Mutations in a nanobody against a YbjN domain-containing protein

The target was a YbjN domain-containing protein from Oscillatoriophycideae.

Target sequence: MAEAFDRLTIGMTEKILGYVSSSYKEIGNRTYVFVIDDVKVLLVNNGSSLQFRANFNGDHSLSKANEWNETKRFTRCYVESDGSIVLEADYSFDGGFTIENLVNFLEIFKVSLQTFCSEVL

Starting nanobody, numbered sequentially along the chain: EVQLQASGGGFVQPGGSLRLSCAASGATLDDALAGWFRQAPGKEREFVSAIYWLFPRVHYYADSVKGRFTISRDNSKNTVYLQMNSLRAEDTATYYCAWEDLSDLDNPPDYWGQGTQVTVSS

Co-folded model of the target and the binder:
């Protein structure tokens, strides 16, 4: 059995990010910016959960966002009041997690982001 | 080269308001952590507020200004604003804007503007 944790430390975070990104930076309040295929992505740790978030400026379609949510699993997207579109996914630490669980979560987000860039943007 | 122009300082009575602006020019900055520091005479420079350009929901405030100051950005003008409300004498300082260029996360350069004076006095 892989070791299970209930708290994501800075060391664990940087190890996970180092496997999937050539560069990353902590920007305060347990938030990191990192890169997937030249796209900046946030890792947000609020203590009880982990979120990945990507944001794209512009005037994006509400109907395309709804279609993404209707047809895709594992992520959600929405259009903000300024027209930008956000792709997010969340992982609860409740019940414990393994490093492998979080790496898999990140890999799923990476694939979703790649599809999002080709189909929605 | 990136150049930062801070403006909007002045004299104001306690309880008054000012809006600071920090415009970036000289190169396209498409990713930055941008914000404000301040320094009163005889004190160390202290953090005031910052906003992440690509993710403007990511923003920060020093405890001393929370609820009174609001940071925002205007993508079309390459400008960050600090709306300062309910000003107090202890807010008197020279305010400096700073941008950390996050285009290269391994070695991000930072840029500093000239200060703009804020004086809160009755």
């Amino acid at each position: 059995m892989a070791e299970a944790f209930d708290r994501l430390t800075i060391g664990m975070t940087e190890k996970i990010l180092g496997y999937v990104s050539s560069s990353y930076k902590e920007i305060g309040n347990r938030t990191y910016v990192f890169v997937i295929d030249d796209v900046k992505v946030l890792l947000v740790n609020n203590g009880s959960s982990l979120q990945f978030r990507a944001n794209f400026n512009g005037d994006h379609s509400l109907s395309k966002a709804n279609e993404w949510n209707e047809t895709k699993r594992f992520t959600r997207c929405y259009v903000e009041s300024d027209g930008s579109i956000v792709l997010e996914a969340d992982y609860s630490f409740d019940g414990g997690f393994t490093i492998e669980n979080l790496v898999n979560f990140l890999e799923i987000f990476k694939v979703s982001l790649q599809t999002f860039c080709s189909e929605v943007l | 080269e990136v150049q930062l122009q801070a403006s909007g300082g002045g004299f104001v009575q306690p309880g008054g308001s000012l809006r600071l602006s920090c415009a970036a020019s000289g190169a396209t900055l498409d990713d930055a952590l941008a914000g404000w520091f301040r320094q009163a005479p005889g004190k160390e420079r202290e953090f005031v507020s910052a906003i992440y350009w690509l993710f403007p929901r990511v923003h920060y405030y020093a405890d001393s200004v929370k609820g009174r100051f609001t940071i925002s950005r205007d993508n079309s003008k390459n400008t960050v604003y600090l709306q300062m409300n309910s000003l107090r004498a202890e807010d008197t300082a020279t305010y400096y804007c700073a941008w950390e260029d996050l285009s290269d996360l391994d070695n991000p350069p930072d840029y500093w503007g000239q200060g703009t004076q804020v004086t809160v006095s009755s």

All structures and effects described here were predicted by computation and assessed at the binding interface; none was measured.

Mutant 1. The mutations were p.Tyr52Trp + p.Leu105Ile. The binder's Tyr52, in CDR2, lay against target Ile27, Val33 and Leu42, while Leu105, in CDR3, covered target Ser23, Tyr24, Lys25, Val33 and Lys40. Against the starting design, which was the parent, this pair likely lost on binding. Trp52 kept the same hydrophobic partners, but Ile105 made no stable contact and the salt bridge from binder Glu100 to target Lys25 disappeared. Binder Arg57 gained a salt bridge to target Glu88 but came close to the like-charged target Arg53. Isoleucine branches nearer the backbone than leucine and may have fitted less well, although neither mutation was tested alone.

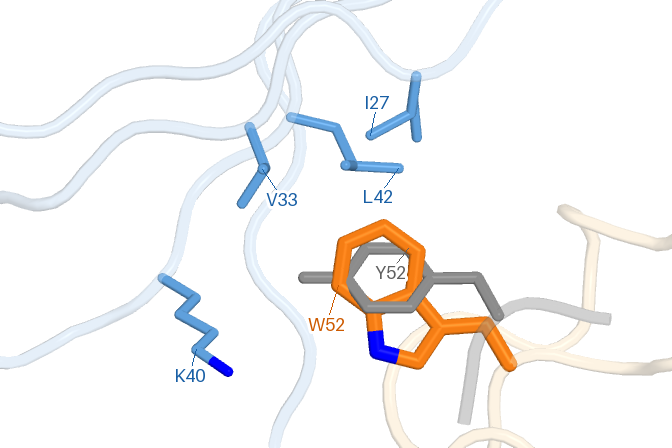
The p.Tyr52Trp site beside target Ile27, Val33, Lys40 and Leu42, with the old side chain in gray, the new one in orange and target residues in blue. Dashes in these pictures mark polar contacts in a single prediction; the description keeps to bonds found in a majority of the models.

Mutant 2. Both p.Leu105Ile + p.Pro108Asp fell in CDR3, where Leu105 spanned the target strands around Tyr24 and Val33, and Pro108 rested on target Lys25. There was reason to expect that they made binding much weaker. The complex could not be modelled with confidence, so no new contacts could be read. Altering a hydrophobic contact while removing a rigid proline may have unsettled the loop.

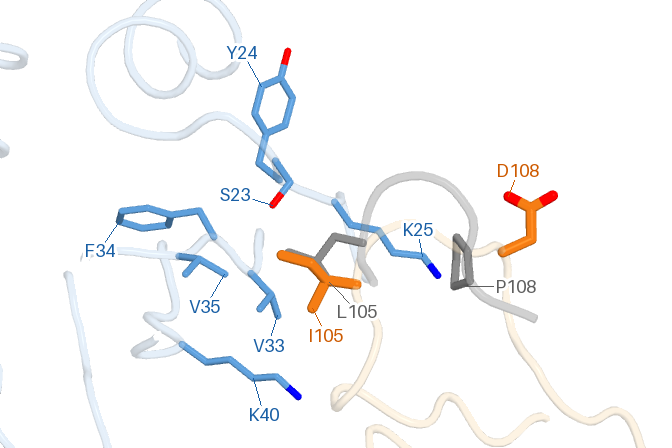
The p.Leu105Ile + p.Pro108Asp sites with target Ser23, Tyr24, Lys25, Val33 and Lys40.

Mutant 3. The pair p.Leu33Val + p.Asp110Lys shortened a CDR1 side chain and reversed a charge in CDR3. Neither original residue had a consistent contact with the target. Once these mutations were made, the predicted interaction was severely undermined. No reliable binding position emerged, and the parent's contacts did not explain the loss. Either residue might have helped to shape the loops.

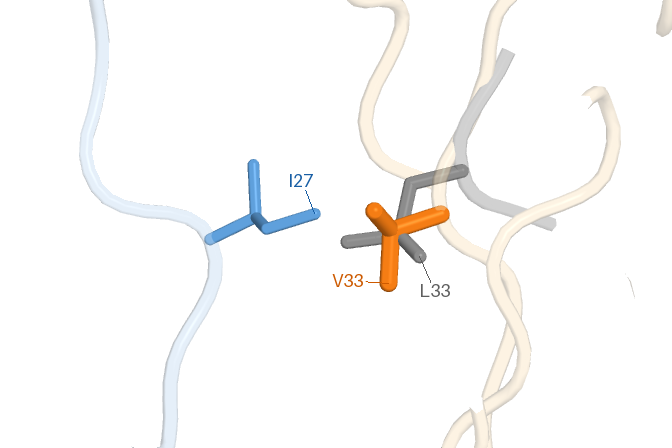
The p.Leu33Val site near target Ile27.

Mutant 4. The single mutation p.Leu54Val altered a CDR2 residue whose side chain leaned on target Lys40 and whose backbone hydrogen-bonded to target Asn55. Carrying it, the binder was predicted to attach less firmly. Its placement became uncertain. Valine could in principle have kept the backbone bond, so its shorter reach toward Lys40 or its different backbone preferences were plausible causes.

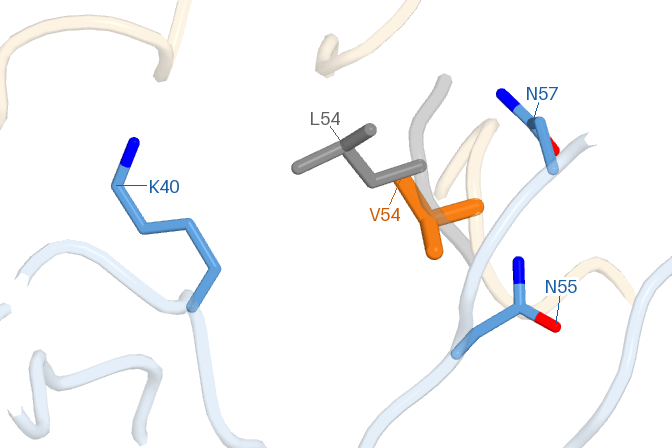
The p.Leu54Val site with target Lys40, Asn55 and Asn57.

Mutant 5. Here p.Pro108Asp was made alone, replacing the CDR3 ring that lay against target Lys25. Against the parent, it likely lost on binding. No dependable model of the complex resulted. An aspartate near a lysine might have formed a salt bridge, but proline's nonpolar surface or its restraint on the backbone apparently mattered more. The loss was smaller than in mutant 2, suggesting that p.Leu105Ile had added a cost there.

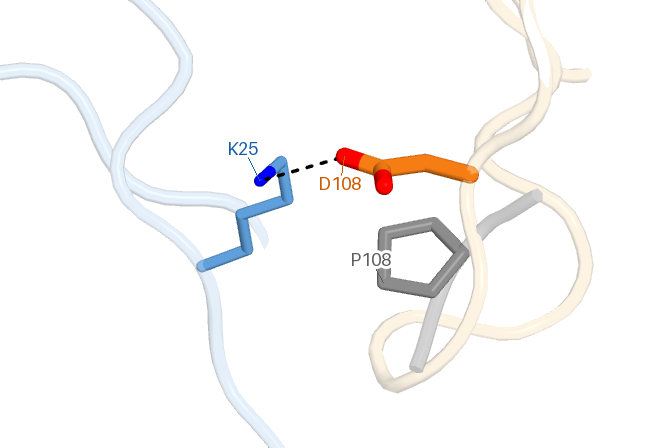
The p.Pro108Asp site next to target Lys25.

Mutant 6. With p.Asn107Ile, a hydrophobic side chain replaced a polar CDR3 residue that had no regular partner on the target. There was reason to expect far weaker binding. The binder could not be placed reliably, and the contacts offered no explanation. Asparagine often supports turns that suit isoleucine poorly, so an effect on loop shape was possible.

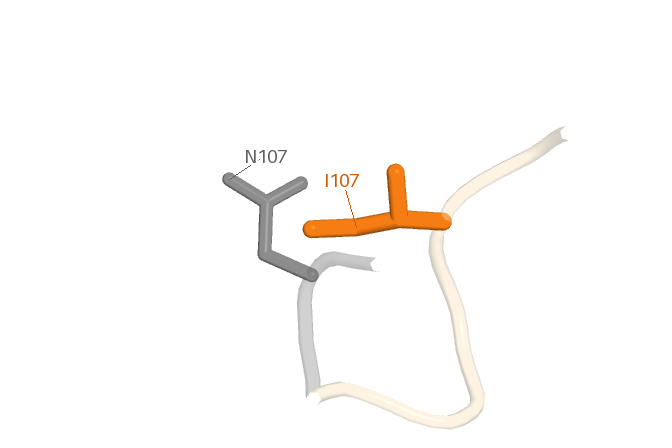
The p.Asn107Ile mutant overlaid on the parent's pose, with no target residue near enough to draw.

Mutant 7. The mutation p.Val58Phe enlarged a CDR2 residue that had only grazed target Ile27, Leu42 and Arg53. Once it was made, the modelled interaction was greatly strengthened, and this mutant became the parent. Phe58 settled against target Ile27, Asn29, Thr31 and Leu42. Binder Leu33 now also met target Ile27, and framework Tyr60 reached target Asn29. The ring probably filled space that valine had left open, burying more of the hydrophobic surface beside binder Tyr52.

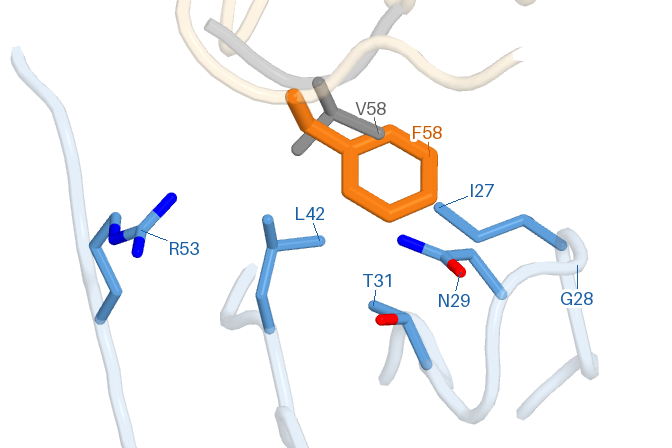
The p.Val58Phe site among target Ile27, Asn29, Thr31, Leu42 and Arg53.

Mutant 8. The pair p.Tyr52Phe + p.Phe58Val removed the hydroxyl from the ring touching target Ile27, Val33 and Leu42, and restored valine where Phe58 met target Ile27, Asn29, Thr31 and Leu42. Carrying both, the binder was expected to attach much less firmly. The prediction gave no trustworthy arrangement of the two proteins. Undoing the gain of mutant 7 could have accounted for much of this, leaving the role of the hydroxyl unresolved.

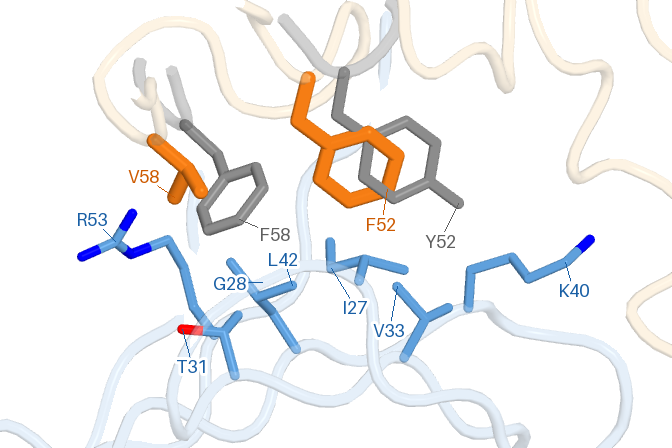
The p.Tyr52Phe + p.Phe58Val sites with target Ile27, Thr31, Val33 and Leu42.

Mutant 9. In p.Leu54Phe + p.Phe58Ser, a ring replaced the leucine beside target Lys40, and a small polar residue replaced the ring over target Ile27 and Leu42. Against the parent, the pair likely lost heavily on binding. Phe54 kept the backbone hydrogen bond to target Asn55 but no longer rested on Lys40. Ser58 gave up the ring's contacts and hydrogen-bonded to target Arg53. Binder Tyr60 lost its bond to the backbone of target Ile27 and met target Thr31. The new polar contact seemed a poor exchange for the nonpolar surface lost at both positions.

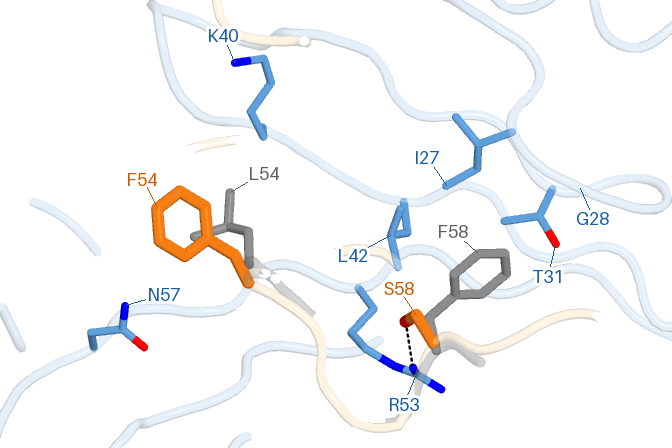
The p.Leu54Phe + p.Phe58Ser sites with target Ile27, Thr31, Lys40, Leu42 and Arg53.

Mutant 10. The mutation p.Phe55Asp put a charge in place of the CDR2 ring that lay across target Lys40, Val41, Leu42, Arg53, Ala54 and Asn55. There was reason to expect that it made binding much weaker. No credible complex was obtained. Although Lys40 and Arg53 are positively charged, the site apparently suited a broad nonpolar ring, which could cover their long carbon chains together with Leu42.

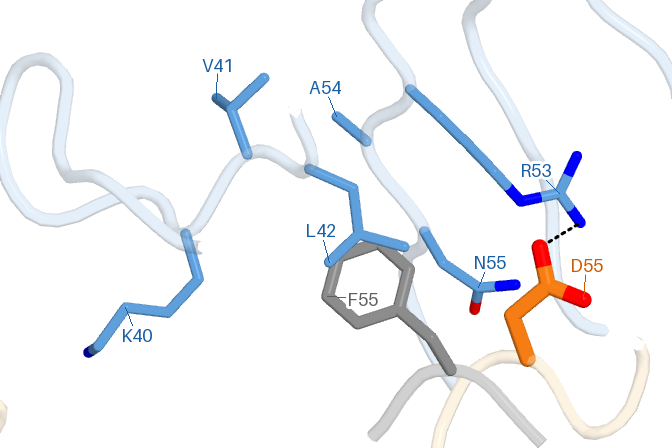
The p.Phe55Asp site with target Lys40, Val41, Leu42, Arg53, Ala54 and Asn55.

Mutant 11. The pair p.Leu54Trp + p.Phe58Thr added bulk where Leu54 met target Lys40 and Asn55, and removed it where Phe58 met target Ile27, Asn29, Thr31 and Leu42. Once both were made, the predicted interaction was badly undermined. The binder's position was too uncertain to show contacts. As in mutants 8 and 9, losing the ring at position 58 was a likely contributor, so the effect of Trp54 could not be separated.

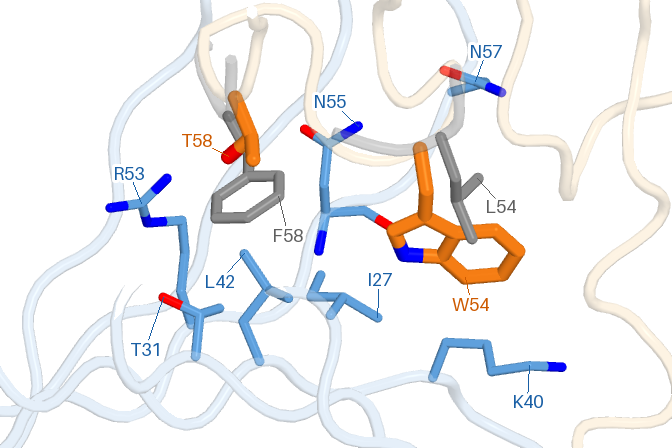
The p.Leu54Trp + p.Phe58Thr sites with target Ile27, Thr31, Lys40, Leu42 and Asn55.

Mutant 12. The mutations were p.Asp31Thr + p.Tyr52Arg. Asp31, in CDR1, formed a salt bridge with target Lys40, and Tyr52 covered target Ile27, Val33 and Leu42. Carrying this pair, the binder was predicted to attach far less firmly. No binding mode could be assigned with confidence. Threonine could not maintain the salt bridge, and arginine brought a charge to a hydrophobic patch; either could have been costly.

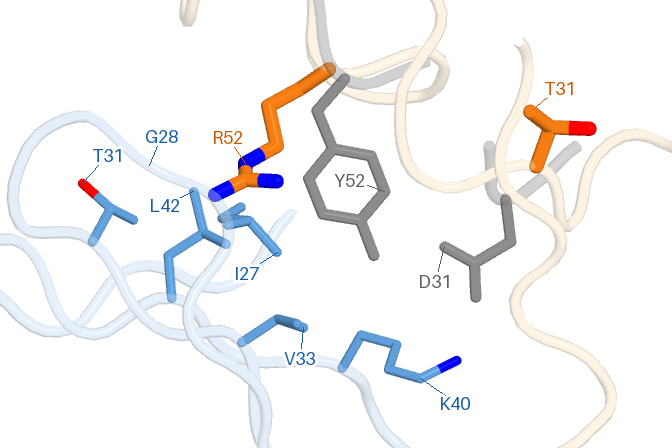
The p.Asp31Thr + p.Tyr52Arg mutant overlaid on the parent's pose, with target Ile27, Val33, Lys40 and Leu42.

Mutant 13. The pair p.Leu33Tyr + p.Tyr52Phe changed two binder residues that shared target Ile27, with Tyr52 also touching target Val33 and Leu42. Against the parent, it likely lost by a wide margin on binding. The modelled complex was unreliable. Tyr33 may have crowded the neighbouring rings, or the Tyr52 hydroxyl may have had a role that its contacts did not reveal.

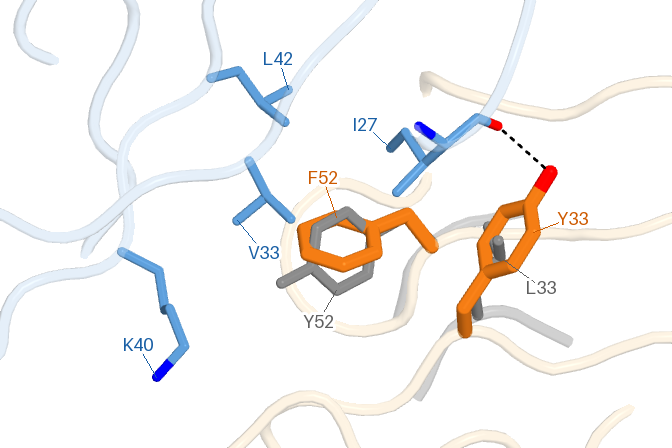
The p.Leu33Tyr + p.Tyr52Phe sites with target Ile27, Val33, Lys40 and Leu42.

Mutant 14. The mutation p.Asp30Ser removed a charge from a CDR1 residue with no lasting target contact. There was reason to expect binding neither stronger nor weaker, and the parent was retained. Ser30 also stayed clear of the target, suggesting that this charge contributed little to the interface.

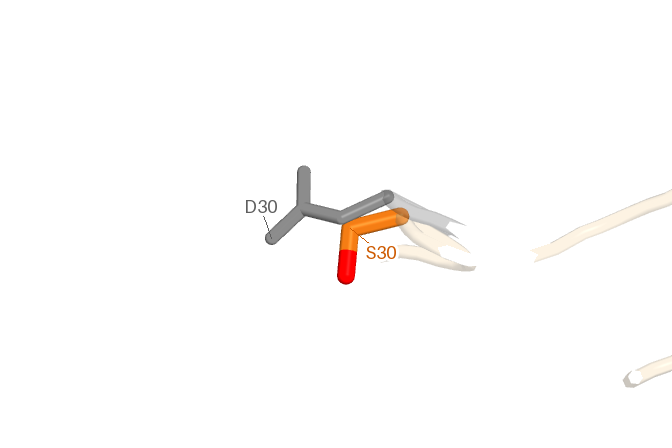
The p.Asp30Ser site, with no target residue near enough to draw.

Mutant 15. The pair p.Phe55Tyr + p.Leu105Ile added a hydroxyl to the ring spanning target Lys40 to Leu42 and Arg53 to Asn55, and reshaped the leucine on target Ser23, Tyr24, Val33, Phe34 and Lys40. Once these were made, the computed interaction was sharply weakened. Tyr55 hydrogen-bonded to target Arg53 but left Lys40, Val41 and Ala54, while Ile105 left Phe34 and Lys40. Binder Asp106 gained a hydrogen bond to target Ser23, but Tyr52 came away from target Ile27 and Val33, and Leu54 lost its backbone bond to target Asn55. The two conservative changes together appeared to shift the binder, at a cost the new bonds did not repay.

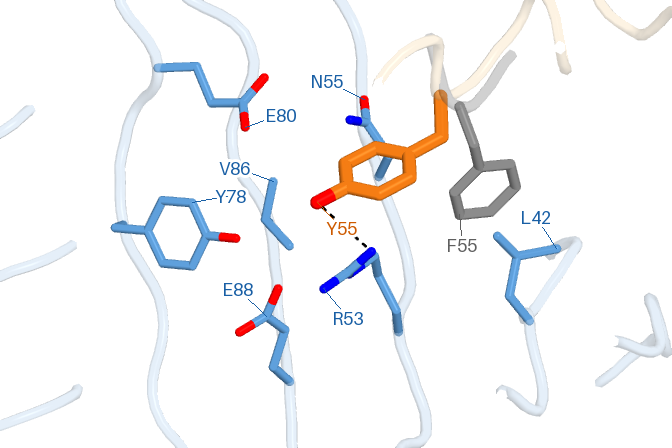
The p.Phe55Tyr site with target Leu42, Arg53, Asn55, Tyr78 and Glu80.

Mutant 16. The pair p.Phe58Trp + p.Asp106Thr enlarged the ring on target Ile27, Asn29, Thr31 and Leu42, and neutralized a CDR3 residue that just brushed target Ser23. Carrying both, the binder was predicted to attach more firmly, and this mutant became the parent. Trp58 kept the ring's partners and added a hydrogen bond to Thr31, while Thr106 made no persistent contact. Binder His59 gained a backbone hydrogen bond to target Asn29, and Tyr60 lost its bond to the backbone of target Ile27. Tryptophan's combination of a broad ring and a hydrogen-bond donor probably suited this partly polar site, though a contribution from Thr106 could not be excluded.

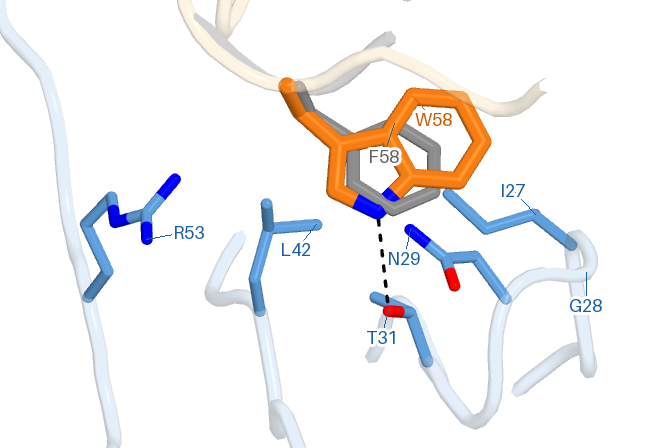
The p.Phe58Trp site with target Ile27, Asn29, Thr31, Leu42 and Arg53.

Mutant 16 was the best design overall, differing from the start by p.Val58Trp + p.Asp106Thr. Its interface was modelled with confidence, and its predicted binding was far better than that of the starting design.

Final sequence: EVQLQASGGGFVQPGGSLRLSCAASGATLDDALAGWFRQAPGKEREFVSAIYWLFPRWHYYADSVKGRFTISRDNSKNTVYLQMNSLRAEDTATYYCAWEDLSDLTNPPDYWGQGTQVTVSS

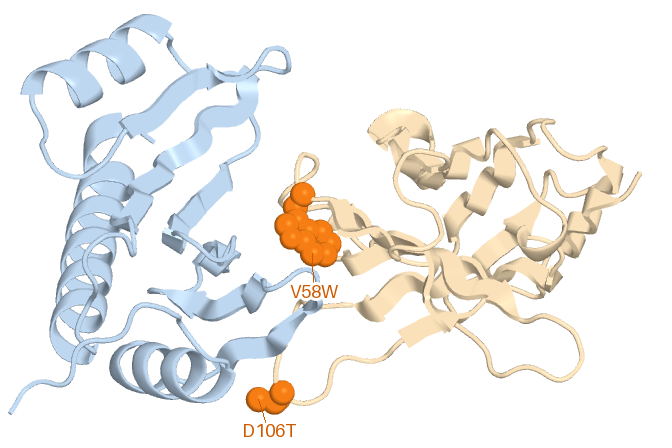
The final complex, with the target in pale blue, the binder in pale orange and side chains that differ from the start as orange spheres.

On this target, the predictions favored covering the strand surface around Ile27, Val33 and Leu42 with large hydrophobic side chains. The clearest gain came from an aromatic residue at binder position 58, and the best design used tryptophan to reach target Thr31 with a hydrogen bond as well. Binder Tyr52 and Leu33 shared this patch, while Phe55 covered the stretch from target Lys40 to Asn55. The best design also kept leucines at binder positions 54 and 105, both against target Lys40, and Pro108 against target Lys25. Its salt bridges joined binder Asp31, Glu100 and Arg57 to target Lys40, Lys25 and Glu80, respectively, although none was tested in isolation.

The predictions disfavored aspartate at binder positions 55 and 108, despite nearby positive charges, as well as valine at 54 and isoleucine at 107. Small residues at 58, isoleucine at 105 and every replacement of Tyr52 also fared poorly, though always alongside another mutation. Lack of target contact did not make a position safe to change: serine was tolerated at position 30, but the predictions favored leaving Asn107 alone. New hydrogen bonds accompanied a predicted gain only when the hydrophobic packing was preserved.